# A minibinder against a strand and its flanking loops in chitobiase

On Bacteroides chitobiase, the 72-residue minibinder studied here covered an exposed β-strand, a second strand nearby and the surrounding loops.

Target sequence: DTYTGFCIIKEGTKISKSGWEVLSFTTQEASGEGAGNGLAKCLIDGDTETFWHAKWQGGSDPLPYDIVIDMKQNIQIAQVELLPRGRGSNNPIKVVEFAASEDNVNWTPIGRFGFTNQDAALEYYVKSIKARYIRLTIPDDGGNSTVAAIRELDVKGTIINLEHHHHHH

Starting binder: MSKLIFGFSEDTKFTVDGKIYTMKELVKMAQNGDDVGLQLTKDEKKRKVFRVFDSDGKLKAEFVPDKNQEVQ

Computed backbone of the complex, before any changes:
Amino acid sequence: DTYTGFCIIKEGTKISKSGWEVLSFTTQEASGEGAGNGLAKCLIDGDTETFWHAKWQGGSDPLPYDIVIDMKQNIQIAQVELLPRGRGSNNPIKVVEFAASEDNVNWTPIGRFGFTNQDAALEYYVKSIKARYIRLTIPDDGGNSTVAAIRELDVKGTIINLEHHHHHH
Amino acid sequence: MSKLIFGFSEDTKFTVDGKIYTMKELVKMAQNGDDVGLQLTKDEKKRKVFRVFDSDGKLKAEFVPDKNQEVQ
Repeated sequence: DTYTGFCIIKEGTKISKSGWEVLSFTTQEASGEGAGNGLAKCLIDGDTETFWHAKWQGGSDPLPYDIVIDMKQNIQIAQVELLPRGRGSNNPIKVVEFAASEDNVNWTPIGRFGFTNQDAALEYYVKSIKARYIRLTIPDDGGNSTVAAIRELDVKGTIINLEHHHHHH
Repeated sequence: MSKLIFGFSEDTKFTVDGKIYTMKELVKMAQNGDDVGLQLTKDEKKRKVFRVFDSDGKLKAEFVPDKNQEVQ
């Protein structure tokens, strides 16, 4: 494991999730977790009492699971943070992956990490790239099961704002 | 001048697979997309925990401040 990093450590600020949109998801539990819970959009709703949950009522969907999020802004991504369902819940996720994209077509993997179902958030230092879209994956090859839940996903980074550069198109 | 990354100094040293890295070096490797994954979190005693994963998502090292005090 030889060091070959960039010259600059990038510490991100938590990006507001106002206006974000879930564009697609492999699975969600639309009814079995109560009204307004279990849905993929719960991952970005800012409500720590709700969670996305993989479908379980009436059967399960096969792994892998993807959730694609439009962050609506170009962001230099520094960290991704997940809030697990929490200690005591049935949530045996072992491994998560992230990818990011500028155009929702060309995706760059930005990290693959272990996951622990605990009360405290998990902050991941990911490959730092510019992107508008982020994808969370629960991969098939990480020892995961079809039971999966996450309360929140947050991104830390720097908003790339062309208005501050006095550029107009 | 030291910068704290989730309660660890960027100059804090860690041994991973027999090699010594600073926190700053590990963060740079992760953000460059090298074969190092970093997770910062807290345990049930609210102690800061820093975990290093390989490119497959397997745990390589885990550091808790009470057990991994920096040697000056």

The binder's third strand paired with target Glu123 and Tyr125, its first helix lay over target Ile9 and Tyr125, and its fourth strand and the following loop reached target Arg112 and Gly114. All structures and binding changes described here were computed, and none was measured experimentally. Each mutant was made from, and compared with, the best binder so far, called the parent.

## Q39E

Gln39, in the binder's third strand, hydrogen-bonded to the target's Gly114 backbone and Tyr124, and rested against Leu122 and Tyr124. Its replacement by glutamate was predicted to weaken binding greatly. No reliable complex emerged. Glutamate has the shape of glutamine but cannot donate a hydrogen bond, and its charge may have been costly in this partly enclosed site.

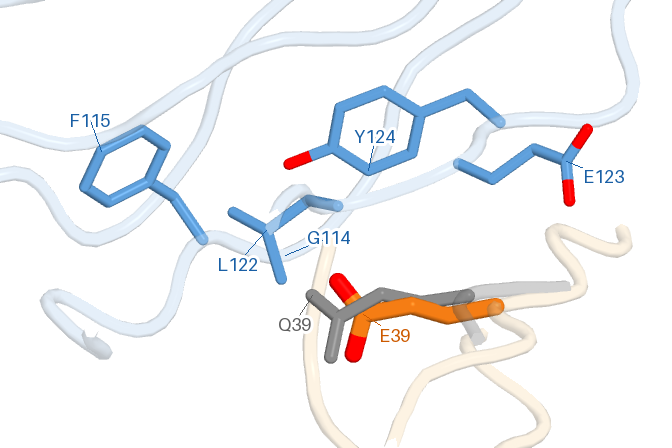
Q39E beside target Gly114, Leu122 and Tyr124, with the old side chain gray, the new one orange and target residues blue. Each close-up shows one of several predicted models, with close polar atoms joined by dashes; some don't hold up in repeat predictions, and the text doesn't count them.

## D34K

Binder Asp34, a loop residue with no lasting target contact, became lysine. The mutant ranked far lower. Lys34 also found no partner, but the binder shifted: its Ser55 backbone gained a hydrogen bond to target Arg112, while its Lys24 left target Ile9 and its Gln39 lost the bond to target Tyr124. The charge reversal presumably acted indirectly.

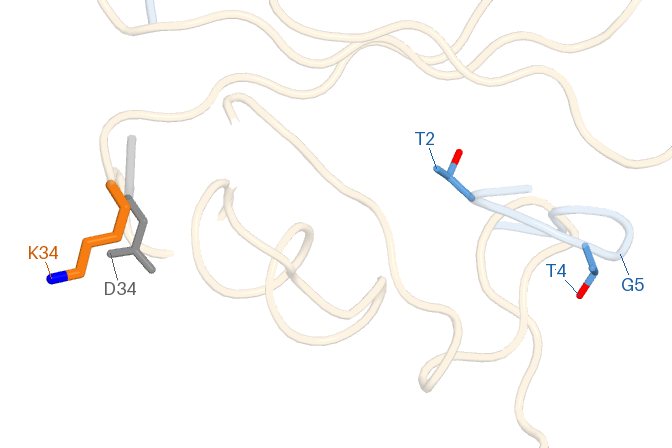
D34K with target Thr2, Thr4 and Gly5.

## G57Q

Gly57, in a binder loop, grazed target Val95, Arg112, Phe113 and Gly114. With glutamine there, the design scored far below its parent and had no dependable docking position. A loop passing this close probably needed glycine's small size or backbone freedom.

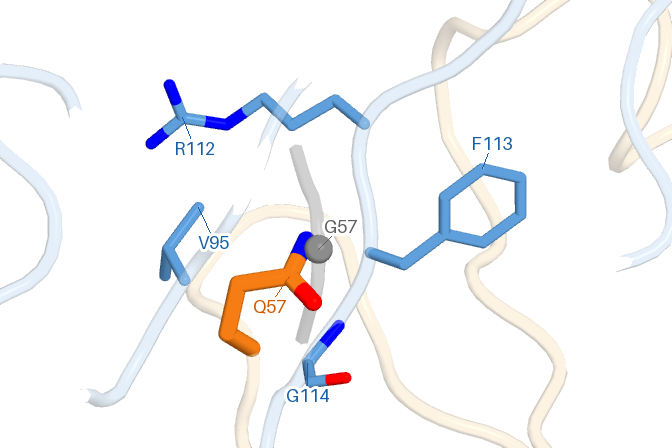
G57Q near target Val95 and Arg112 to Gly114.

## E10N, V27E and A30E

The binder's loop residue Glu10 brushed target Ile9. In its first helix, Val27 lay against target Ile9 and Tyr125, and Ala30 lightly touched Tyr125, Val126 and Lys127. Together the three mutations were expected to reduce affinity sharply, and the complex could not be modelled with confidence. Two carboxylates facing a largely nonpolar patch were a plausible cause, though no mutation was tested alone.

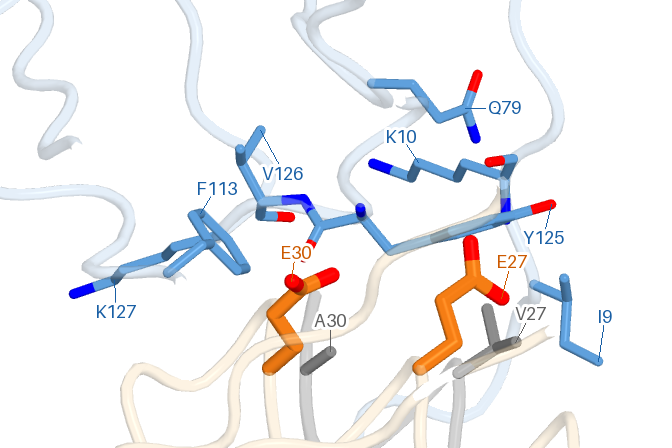
V27E and A30E laid onto the parent's pose, near target Ile9, Tyr125 and Lys127.

## Q39R

Arginine was next placed at binder position 39, where glutamine bridged target Gly114 and Tyr124. The predicted effect was strongly negative, with no trustworthy pose. Arginine can donate hydrogen bonds, but it is longer and charged. With both charges disfavored, the site appeared to prefer a neutral group.

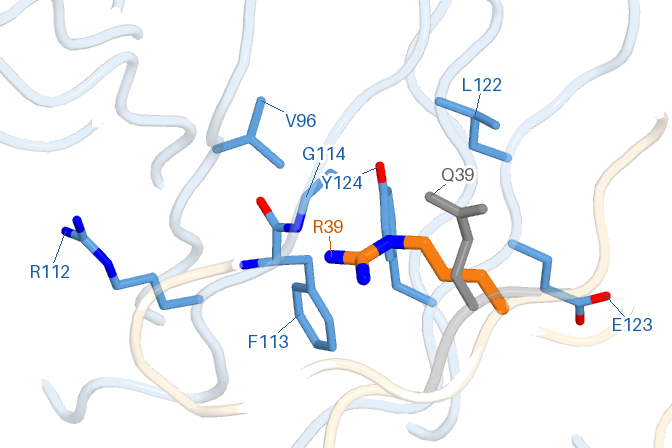
Q39R laid onto the parent's pose, near target Gly114, Leu122 and Tyr124.

## K28E

Lys28, on the binder's first helix, leaned on target Tyr3, Phe6 and Cys7. The glutamate mutant ranked higher and became the parent. Glu28 held no steady target contact, so the contacts did not explain the gain. A more favorable charge near target Lys10 was one possibility.

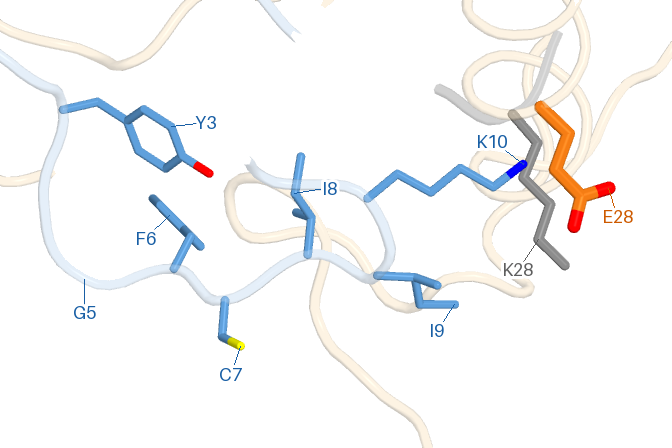
K28E beside target Tyr3, Phe6, Cys7 and Lys10.

## G37N

Binder Gly37, in the third strand, only skimmed target Phe113. Asparagine here was predicted to weaken binding. The new side chain packed against Phe113 and hydrogen-bonded to the target's Arg112 backbone, but binder Gln39 lost its bond to target Tyr124. The added bulk may have disturbed a more valuable interaction two residues away.

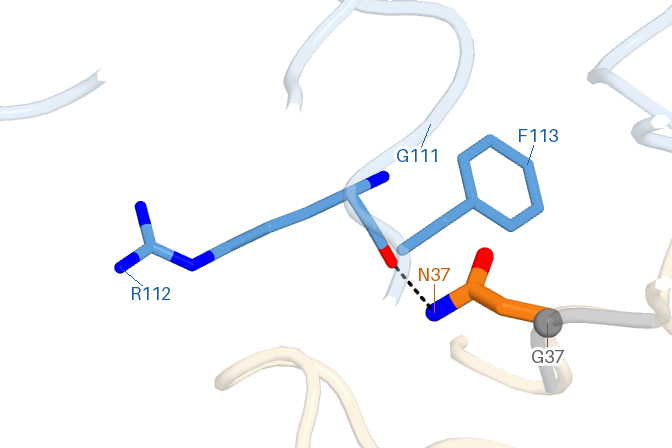
G37N with target Gly111, Arg112 and Phe113.

## L38I

Binder Leu38 met target Tyr125 through both a backbone hydrogen bond and side-chain packing. The isoleucine mutant scored about level with the parent and was not kept. Both contacts survived, and two hydrogen bonds seen in the starting design returned, from binder Gln31 to the target's Ala78 backbone and from the binder's Lys42 backbone to target Gln118. Either isomer seemed able to cover the ring.

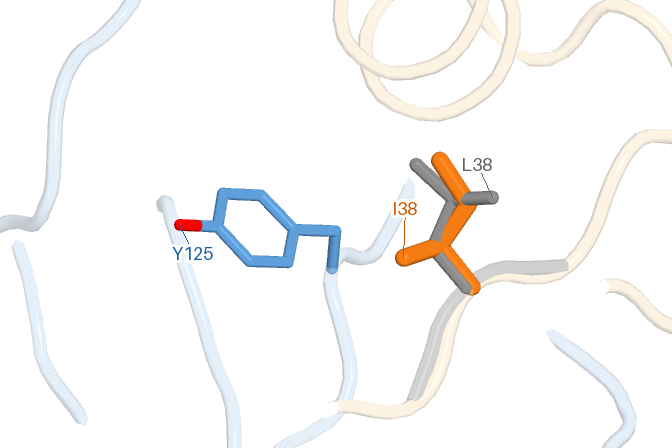
L38I against target Tyr125.

## G57Q in the Glu28 background

In the current parent, binder Gly57 formed a backbone hydrogen bond with target Gly114. Glutamine was expected to reduce affinity greatly here too, and again no convincing complex formed. The repeat supported the idea that this close approach between backbones left little room for a side chain.

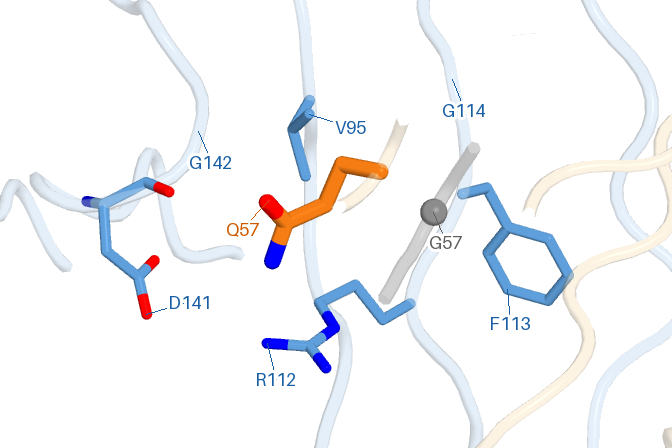
G57Q near target Val95, Phe113 and Gly114.

## L40V, K42L and F50L

In the binder's third strand, Leu40 paired with the target's Glu123 backbone and packed against Glu123 and Tyr125, while Lys42 grazed target Gln118 and Ala120. Binder Phe50, in the fourth strand, had no steady target contact. The triple mutant scored above its parent and replaced it.

Val40 retained the pairing and the Tyr125 contact, the Leu42 backbone bonded to Gln118, and Leu50 stayed off the target. Binder Phe53 also gained contact with target Phe113. Valine's preference for β-structure may have steadied the paired strand, but credit could not be divided among the three.

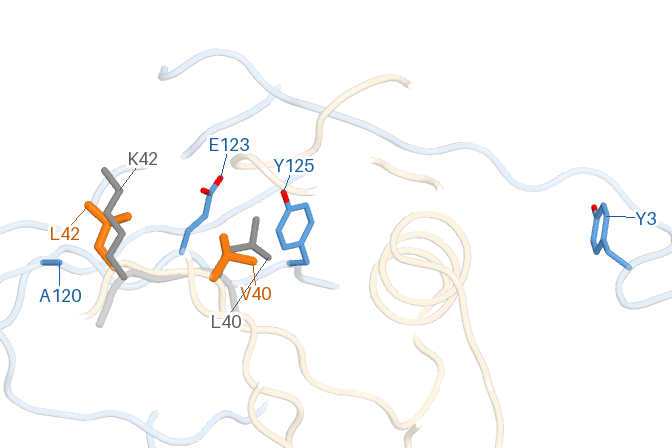
L40V and K42L with target Ala120, Glu123 and Tyr125.

## L38Q, V40L and F53M

Binder Leu38 and Val40 both paired with the target strand and covered its Tyr125, while binder Phe53 lay on target Phe113 and Gly114. Changing all three had a large negative predicted effect and left the pose uncertain. Leucine had been tolerated at position 40 before, so suspicion fell more on the polar Gln38 or the lost ring at position 53.

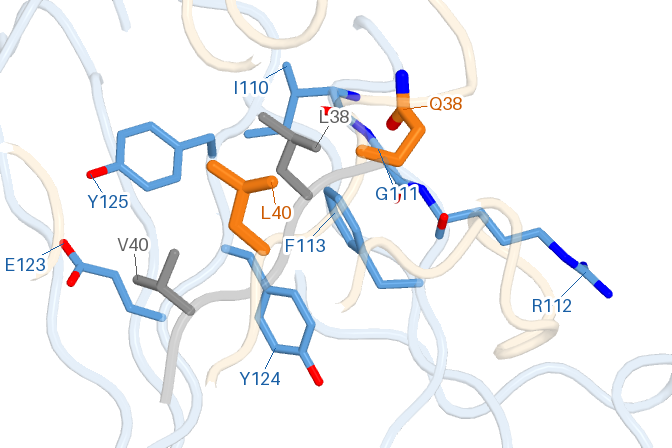
L38Q and V40L laid onto the parent's pose, near target Phe113, Glu123 and Tyr125.

## G37N in the Val40 background

Binder Gly37, still just touching target Phe113, was again changed to asparagine. This mutant ranked far lower than its parent. Asn37 made the same contacts with target Arg112 and Phe113, and the bond between binder Gln39 and target Tyr124 broke once more. Binder Gln31 also lost its hold on target Lys10. The local gain apparently came at the expense of the wider fit.

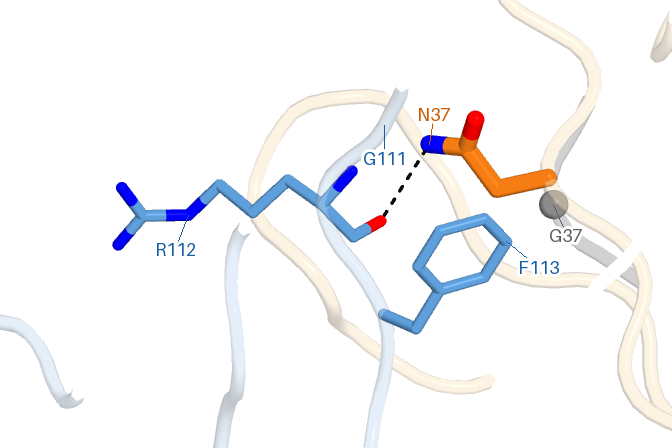
G37N beside target Gly111, Arg112 and Phe113.

## K3M, I5G and F53Y

Near the binder's N-terminus, Lys3 brushed target Ile9 and Ile5 packed against target Tyr125. Binder Phe53 covered target Phe113 and Gly114. The combination was predicted to weaken binding markedly. Neither Met3 nor Gly5 held the target, and Tyr53 kept only Gly114. Binder Gln31 and Gly57 lost their hydrogen bonds to target Lys10 and Gly114, respectively. Reduced nonpolar packing at two sites may have loosened the interface, although individual effects were unresolved.

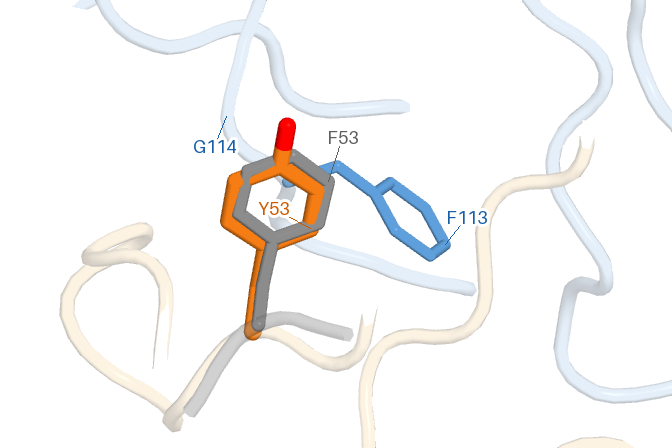
F53Y with target Phe113 and Gly114.

## Q39N

Asparagine preserved the neutral amide with which binder Gln39 bonded to target Gly114 and Tyr124, but shortened it by one methylene. It scored far below the parent, without a credible pose. Taken with glutamate and arginine, this suggested that the site required glutamine's reach as well as its chemistry.

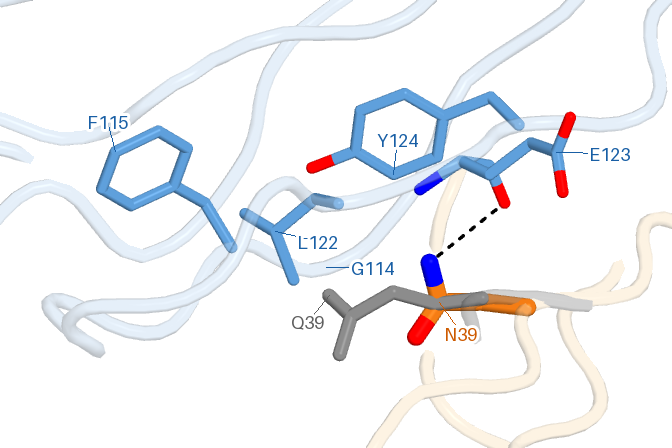
Q39N near target Gly114, Leu122 and Tyr124.

## F6G

Binder Phe6, in the N-terminal loop, made no persistent contact with the target. Glycine in its place was expected to enhance affinity, and the mutant became the parent. The pose shifted and the Gly6 backbone hydrogen-bonded to target Tyr125, though binder Gln31 no longer packed against target Lys10. Removing the ring probably let the loop move closer.

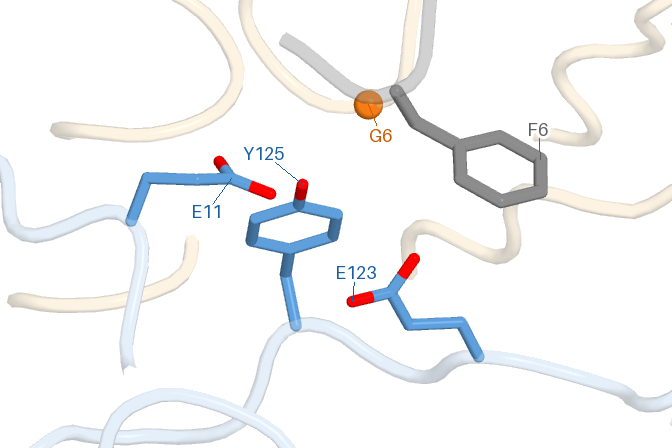
F6G with target Glu11, Glu123 and Tyr125.

## E28K, F53L and D54L

By now binder Glu28 rested on target Ile9. Binder Phe53 packed against target Phe113 and Gly114, and its loop neighbor Asp54 grazed target Arg112. The triple mutant ranked much lower, and no pose was well supported. It restored the less favored lysine, removed an aromatic contact and took an acid from beside an arginine, any of which could have contributed.

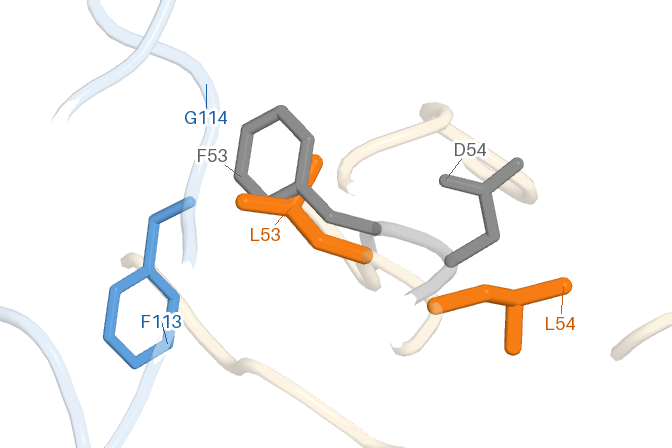
F53L and D54L laid onto the parent's pose, near target Phe113 and Gly114.

## G6F, E28K and V40A

The binder's Gly6 bonded to target Tyr125, its Glu28 touched target Ile9, and its Val40 paired with target Glu123 while packing on Tyr125. The predicted effect of two reversions plus V40A was strongly negative. Phe6 only brushed Tyr125, Lys28 had no steady partner, and Ala40 kept only the backbone pairing. Binder Ile5 also left Tyr125. Uncovering that ring from several sides was a likely cause, though the mutations were not separated.

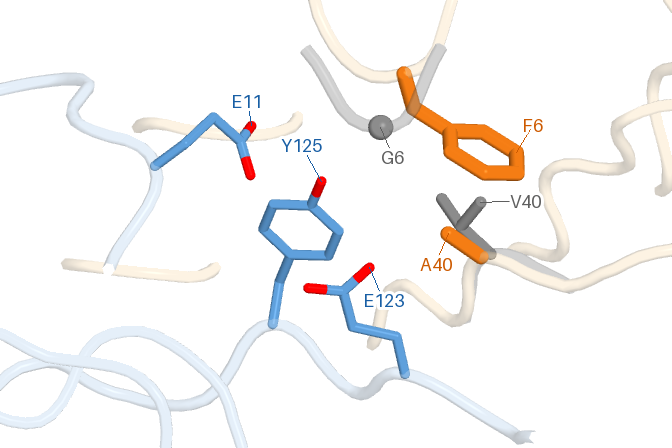
G6F and V40A with target Glu11, Glu123 and Tyr125.

## What the target asks of a binder

The best design carried F6G, K28E, L40V, K42L and F50L. It ranked far higher than the start, with a confidently modelled interface.

Final binder: MSKLIGGFSEDTKFTVDGKIYTMKELVEMAQNGDDVGLQVTLDEKKRKVLRVFDSDGKLKAEFVPDKNQEVQ

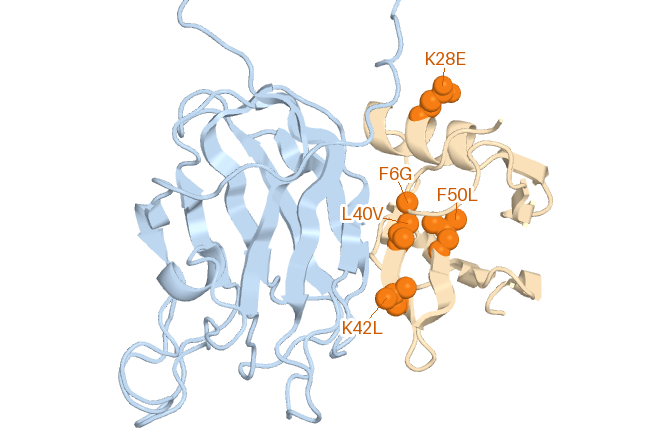
The final complex, with the target pale blue, the binder pale orange and side chains that differ from the start as orange spheres.

The predictions favored a binder strand that paired with target Glu123 and Tyr125 through positions 38 and 40, with aliphatic side chains at both: leucine or isoleucine at 38, and valine at 40 in the best design. Binder Ile5, Val27 and Ala30 completed a nonpolar cover over Tyr125, with the first two also reaching target Ile9. Between the paired positions, Gln39 linked target Gly114 and Tyr124 and accepted none of the three substitutes tried. Binder Gln31, Thr41 and Asp56 supplied further hydrogen bonds but were never varied.

Glycine was preferred at binder positions 6, 37 and 57, where the chain approached the target closely, and glutamate over lysine at 28. Phenylalanine at 53 appeared to suit target Phe113 and Gly114, although it was changed only in combinations. The predictions argued against lysine at 34, against charged or polar groups in the Tyr125 cover (again from combined mutations), and against new contacts gained at the cost of the Gln39 hydrogen bonds.